Q: The target is a DUF296 domain-containing protein from Oscillospiraceae: MEYRRFDDKIYVRLDKDDEVIGALTEVCAKENLTIAQIQGIGGCESVTVGVFDGEKKVYNEKTVEGLLEMTSLDGNLTYYEGKPYLHLHAAFAYREDGEIKLLSGHLLKAVIGLTGEIVITPANGKIGRKFIEELGIRVWDFS

The starting design is a 79-residue minibinder: QPLSPEERRAFRRRSRERAEGATPYQLQQIMYDARPEEYQDALEVIEEVYSDDTREAREIRRLMRQLARAFEIAAEANQ

Co-folded model of the target and the binder:
């Protein structure tokens, strides 16, 4: 992985075998970021996404291995109990049995198989997270 | 403040119960629920549960090590 700051943005190149969540969380921590927008594209070799089950309050997760196009990565960095907290959604396209298939949801893990091209756009200030028990999720906390 | 030996044993037991059979999301929640004095013990427990040589276990250990490092960096910056 390698990154550079240009003006108010951080441009990150993820390399083969880098994992998106761990790598970006580490960049955000090293750069002392507390709030940012995150966008990117890339090529992955293993991904896990989840879709929230509101009744059971858990993610229904799916993992796909092989060559995947990460056609979108979108989300934010916030601050939770002294921790950088990434909330990312992503979409992937991959081939299976001669067909192009799609997979999308809450990003739980993505291992780069080719390259990742990510832009982090920091802002000044903090947005926290608070757990809403009735929903079973963490939401933005402007307090 | 460091955990007492009893607190540390209790935390590691609870963390092991959470980590066994956990999804990648649930493993990440163990780290997010941990306090700074608990990060290393949480990471060690996860690494013990996912200690085999499968690709999945190696990927889990790598992710959890990066999260623990990121959280330690953030804790130091906020001191």
């Amino acid at each position: 992985m390698e990154y550079r700051r240009f003006d108010d943005k951080i441009y990150v190149r993820l390399d083969k075998d880098d994992e998106v969540i761990g790598a970006l969380t580490e960049v955000c921590a090293k750069e002392n970021l507390t709030i940012a927008q995150i966008q990117g594209i890339g090529g992955c070799e293993s991904v896990t996404v989840g879709v929230f089950d509101g009744e059971k309050k858990v993610y229904n997760e799916k993992t796909v291995e092989g060559l995947l196009e990460m056609t979108s990565l979108d989300g934010n960095l916030t601050y939770y109990e002294g921790k950088p907290y990434l909330h990312l959604h992503a979409a992937f396209a991959y081939r299976e049995d001669g067909e192009i298939k799609l997979l999308s949801g809450h990003l739980l893990k993505a291992v780069i198989g080719l390259t990742g091209e990510i832009v982090i756009t920091p802002a000044n200030g903090k947005i926290g997270r608070k757990f809403i028990e009735e929903l079973g999720i963490r939401v933005w906390d402007f307090s | 403040q460091p955990l007492s030996p009893e607190e540390r044993r209790a935390f590691r037991r609870r963390s092991r119960e959470r980590a066994e059979g956990a999804t990648p999301y649930q493993l990440q929640q163990i780290m997010y629920d941990a306090r700074p004095e608990e990060y290393q013990d949480a990471l060690e427990v996860i690494e013990e549960v996912y200690s085999d040589d499968t690709r999945e276990a190696r990927e889990i250990r790598r992710l959890m090590r990066q999260l623990a490092r990121a959280f330690e960096i953030a804790a130091e910056a906020n001191q």

How does it sit?

A: Binder helix 2 lies against target Y59, L108 and the K83 region, while helix 4 follows the target helix from I21 to K30. Every structure and binding effect described here is computed, not measured.

Q: Round 1 makes the binder mutation A70L, where alanine rests on target T25. What happens?

A: It ranks far worse than the start, and no reliable placement emerges. Leucine probably needs more room than the two helices leave.

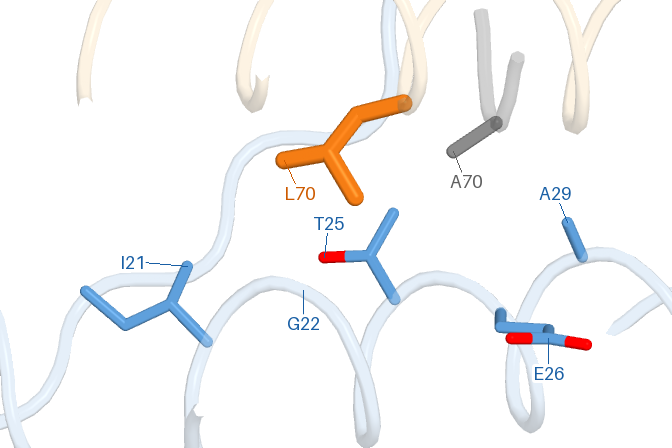
A70L is shown with the old side chain gray, the new one orange, and target residues including T25 and E26 blue. The close-ups each come from a single predicted structure, whose polar contacts are dashed; the text goes by what most predictions agree on, which may be fewer bonds.

Q: Round 2 is Q66T/A74V. Q66 touches target G22 and hydrogen-bonds to E26; A74 grazes target G82 and P84.

A: The pair ranks better and becomes the best design so far. T66 keeps only G22, while V74 nestles against target A29, Y79 and P84. That added nonpolar contact may outweigh the lost hydrogen bond.

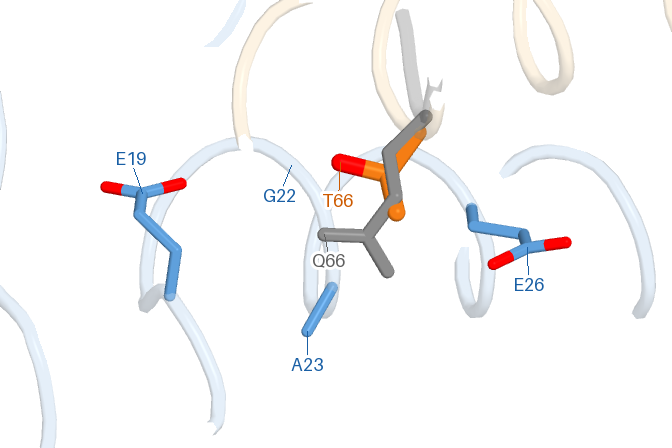
Q66T is shown near target G22 and E26.

Q: On that design, round 3 tries Q28V/R62H. Q28 hydrogen-bonds to the backbone of target L108, and R62 to that of target D17, also touching E19.

A: It underperforms in silico. V28 has no lasting contact and H62 only brushes D17 and E19. Losing either backbone bond could be responsible.

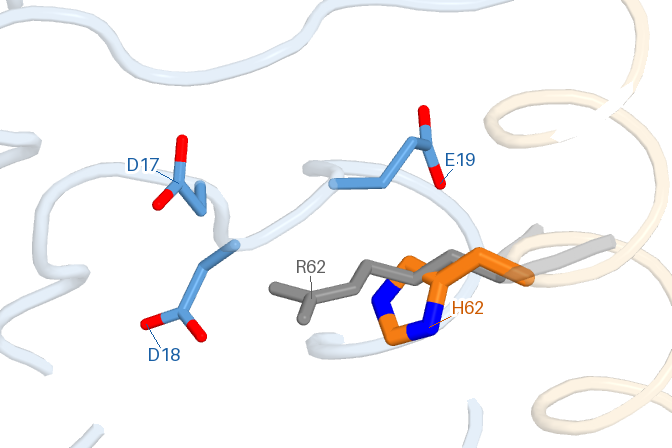
R62H is shown beside target D17, D18 and E19.

Q: What about T23N in round 4? T23 touches and hydrogen-bonds to target E61.

A: The ranking is essentially unchanged, so T23 stays. Asparagine, also small and polar, makes the same contacts.

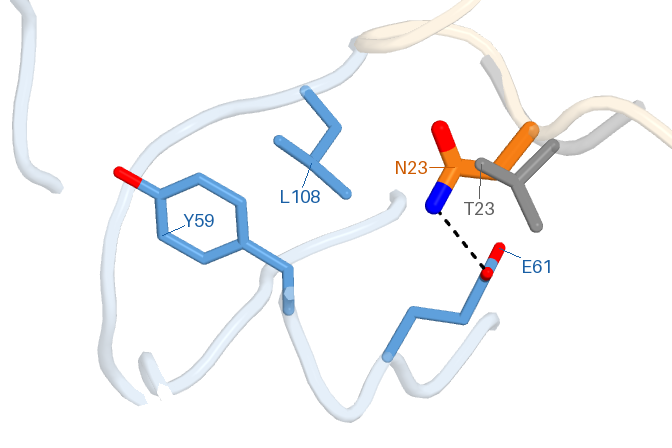
T23N is shown with target Y59, E61 and L108.

Q: Round 5 is F71H/I73V. F71 lies on target K83 and P84, and I73 on target A29 and K30.

A: The calculation strongly disfavors it and finds no dependable bound arrangement. A more polar ring and a shorter side chain may both erode hydrophobic packing, but their effects cannot be separated.

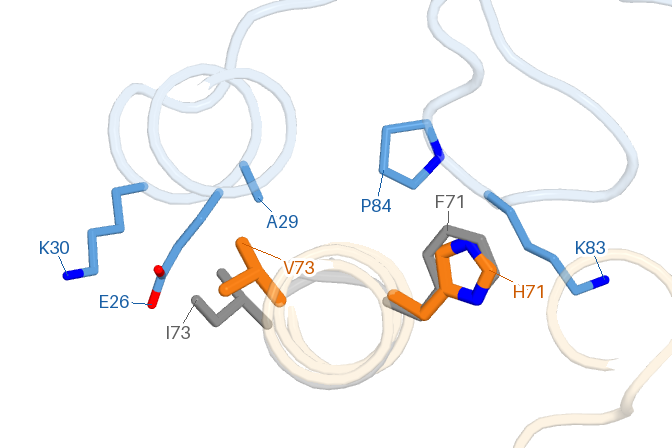
F71H/I73V is laid onto the earlier design's pose, near target A29, K30, K83 and P84.

Q: Round 6 brings Y25F/L63A. Y25 contacts target Y59 and L108; L63 contacts target E19, I21 and K109.

A: This ranks far worse. F25 keeps both partners, whereas A63 no longer holds any, making the shortened leucine the likelier cause.

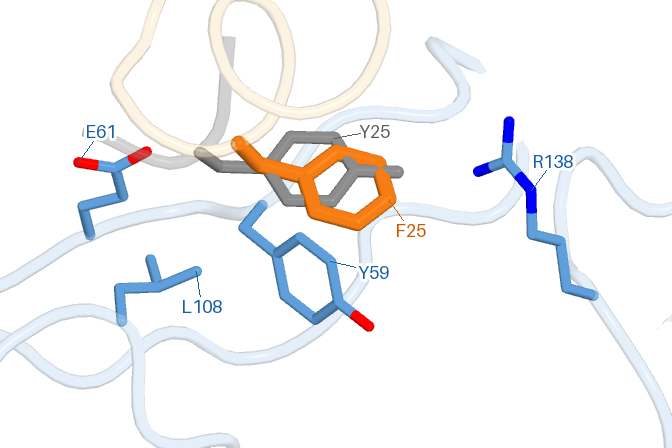
Y25F is shown near target Y59 and L108.

Q: Round 7 changes that leucine within E59Q/L63V. On the target, E59 salt-bridges to K109, hydrogen-bonds to S46, touches V111 and sits near the like-charged E45.

A: It underperforms badly in silico. Q59 merely skims V111, and V63 retains only E19. Valine seems too short to reach I21, though the lost polar contacts may also matter.

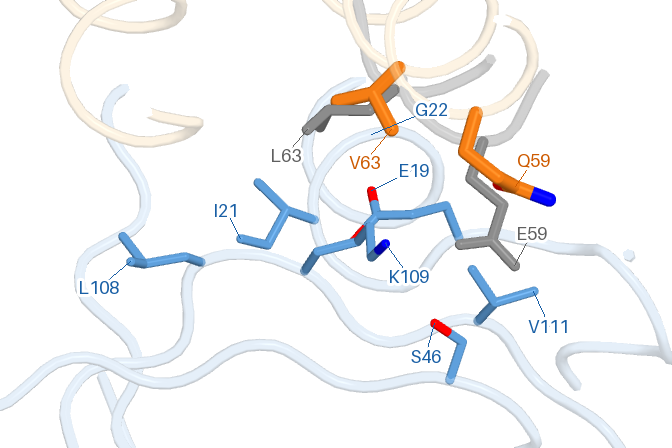
E59Q/L63V is shown with target E19, I21, S46, K109 and V111.

Q: Round 8 is A34I, in a loop whose backbone hydrogen-bonds to target K83.

A: It is heavily disfavored by the calculation. The bond survives, but binder L63 loses target E19 and binder V74 loses target Y79. Extra bulk may shift how the binder sits.

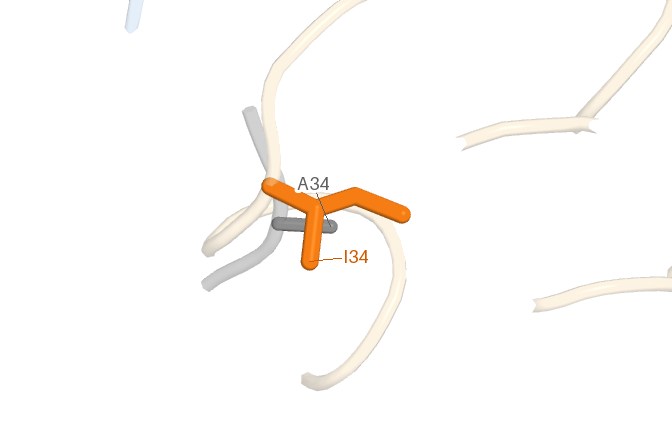
A34I is shown with no target residue near enough to draw.

Q: And A34M, at the same spot, in round 9?

A: That ranks worse than the best design so far. The K83 bond again persists, while binder T23 and Q28 lose their hydrogen bonds to the target. Both larger residues appear to unsettle distant contacts.

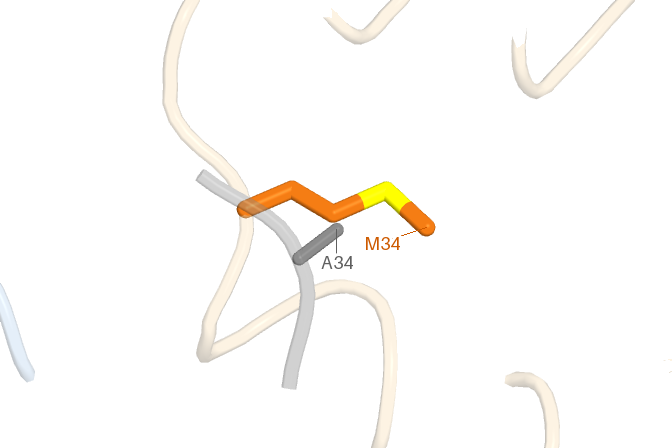
A34M is shown without target residues, none being close.

Q: Round 10 tries P24V/F71D. P24 lightly touches target T48, E61, L108 and K109; F71 covers target K83 and P84.

A: The variant ranks far worse. V24 gains a backbone hydrogen bond to E61 and rests on L108, but D71 hardly reaches the target, and binder Y32 loses its bonds to K83 and P84. Trading the ring for a charge is the likelier problem.

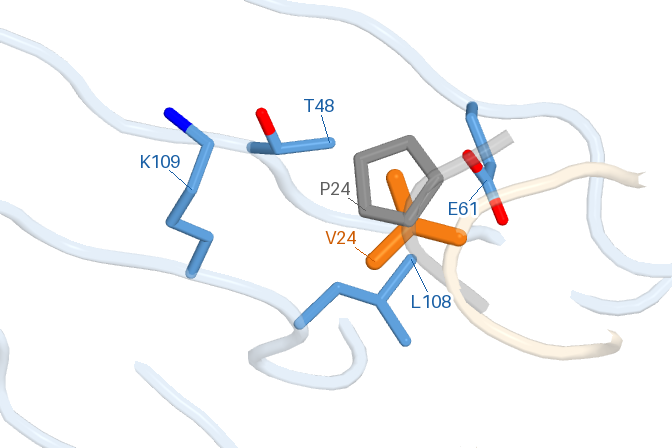
P24V is shown near target T48, E61, L108 and K109.

Q: Round 11, Q28M/R62N, replaces the residues bonded to the target backbone at L108 and D17.

A: It underperforms by a wide margin in silico. M28 only grazes L108, and N62 has no stable partner. As in round 3, both bonds vanish together, so their separate worth is unclear.

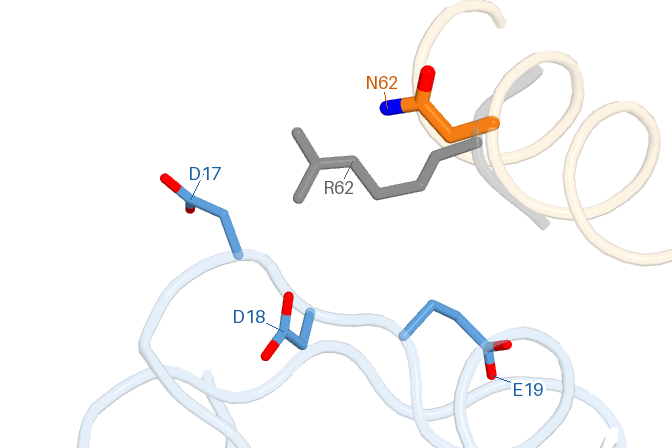
R62N is shown beside target D17, D18 and E19.

Q: Round 12 is R62I/L63D. R62 engages target D17 and E19, and L63 target E19, I21 and K109.

A: The calculation disfavors it sharply. I62 loses contact. D63 forms a salt bridge with K109, but gives up I21 and approaches the negative E19, probably a poor exchange.

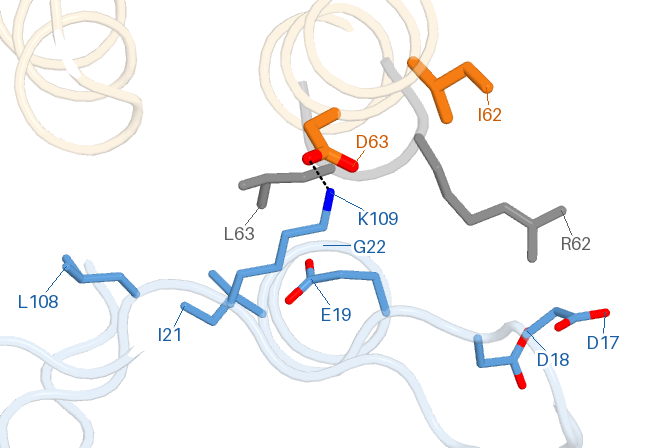
R62I/L63D is shown with target D17, E19, I21 and K109.

Q: Round 13 combines P24V/M31L. P24 has its faint contacts around target E61 and L108, and M31 just brushes target K83.

A: This outperforms the best design so far in silico and takes its place. V24 settles on L108, and the backbones of binder V24 and Y25 hydrogen-bond to E61. Valine has the backbone NH that proline lacks, a plausible explanation. L31 remains marginal to the interface, though it may contribute.

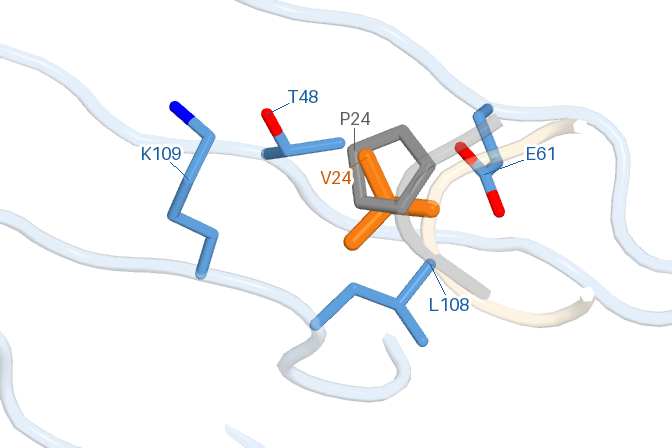
P24V is shown among target T48, E61, L108 and K109.

Q: From there, round 14 makes T66Q. T66 touches target G22.

A: It ranks about level, so threonine stays. Q66 adds hydrogen bonds to target E26 and the A23 backbone without evident benefit. This suggests that A74V drove the gain in round 2.

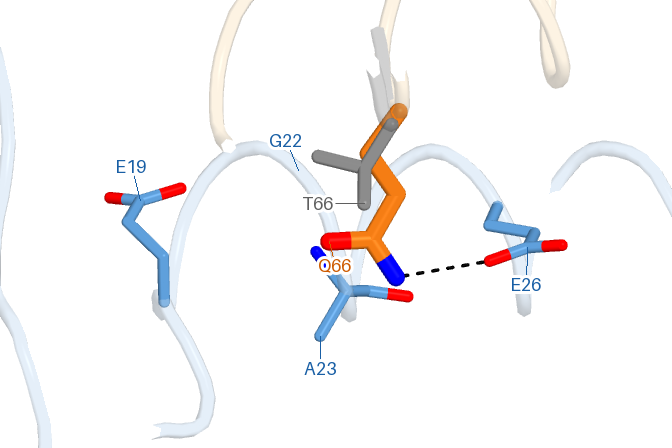
T66Q is shown near target G22, A23 and E26.

Q: Round 15 is D52G/E59H. D52 is a loop residue with no regular target partner; E59 meets target S46, K109 and V111.

A: The calculation shows no real preference, and neither mutation is kept. G52 stays off the interface. H59 retains those partners, dropping both the K109 salt bridge and the like-charge pairing with target E45, changes that may cancel.

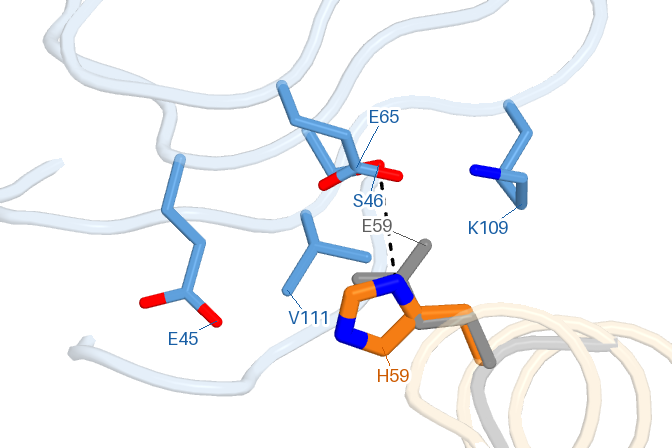
E59H is shown with target E45, S46, K109 and V111.

Q: Round 16, T66G, removes the side chain lying on target G22.

A: It is favored by the calculation and is carried forward. Binder G66 scarcely touches the target, while binder I60 now meets target K109 and binder R69 leans on target E26. Glycine may let the helices settle closer, though the contacts do not establish that.

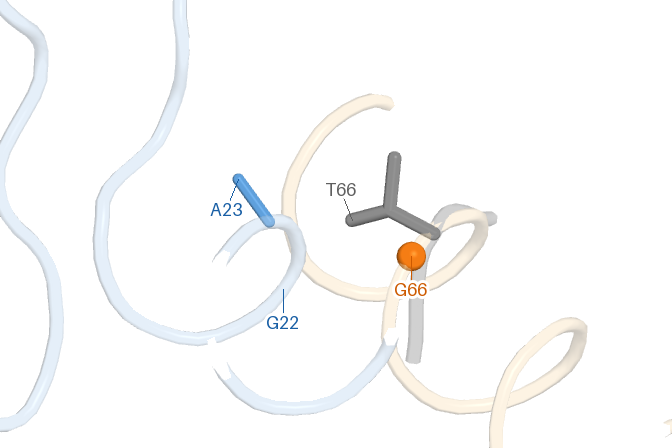
T66G is shown beside target G22 and A23.

Q: Round 17 tries R69Y/F71D. R69 salt-bridges to target E26, and F71 sits on target K83 and P84.

A: It ranks far worse. Y69 lies against target E26 and K30 without the salt bridge, and D71 keeps only K83. Binder Y32 again loses its bond to P84, suggesting that the F71 ring supports this patch.

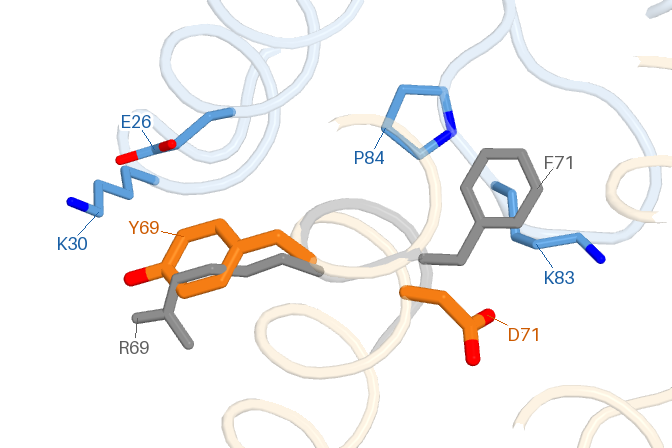
R69Y/F71D is shown with target E26, K30, K83 and P84.

Q: Which design is best overall?

A: The round 16 design, carrying P24V/M31L/Q66G/A74V, ranks far better than the start and has a confidently predicted interface. Its sequence is: QPLSPEERRAFRRRSRERAEGATVYQLQQILYDARPEEYQDALEVIEEVYSDDTREAREIRRLMRGLARAFEIVAEANQ

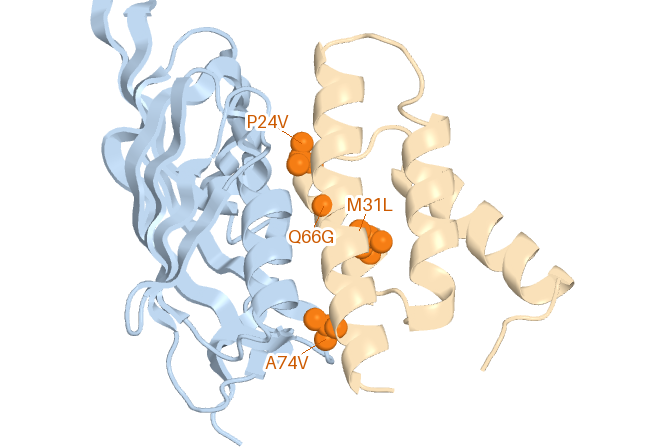
The whole final complex is shown with the target pale blue, the binder pale orange, and side chains that differ from the start as orange spheres.

Q: What does this target want from a binder?

A: The predictions favor a nonpolar face on binder helix 4: leucine at 63 for target I21, alanine at 70 for T25, phenylalanine at 71 for K83 and P84, and valine at 74 for A29 and Y79. Glycine is preferred at 66, opposite target G22. On helix 2, they favor valine at 24, seen alongside L31, with its backbone free to bond to target E61.

The top-ranked designs also keep binder Q28, Y32 and R62 bonded to the target backbone, while positions 23 and 59 tolerate some polar substitution. The predictions argue against bulk at 34 or 70 and, judging from paired mutations, against shorter or charged residues at 63 and polar ones at 71.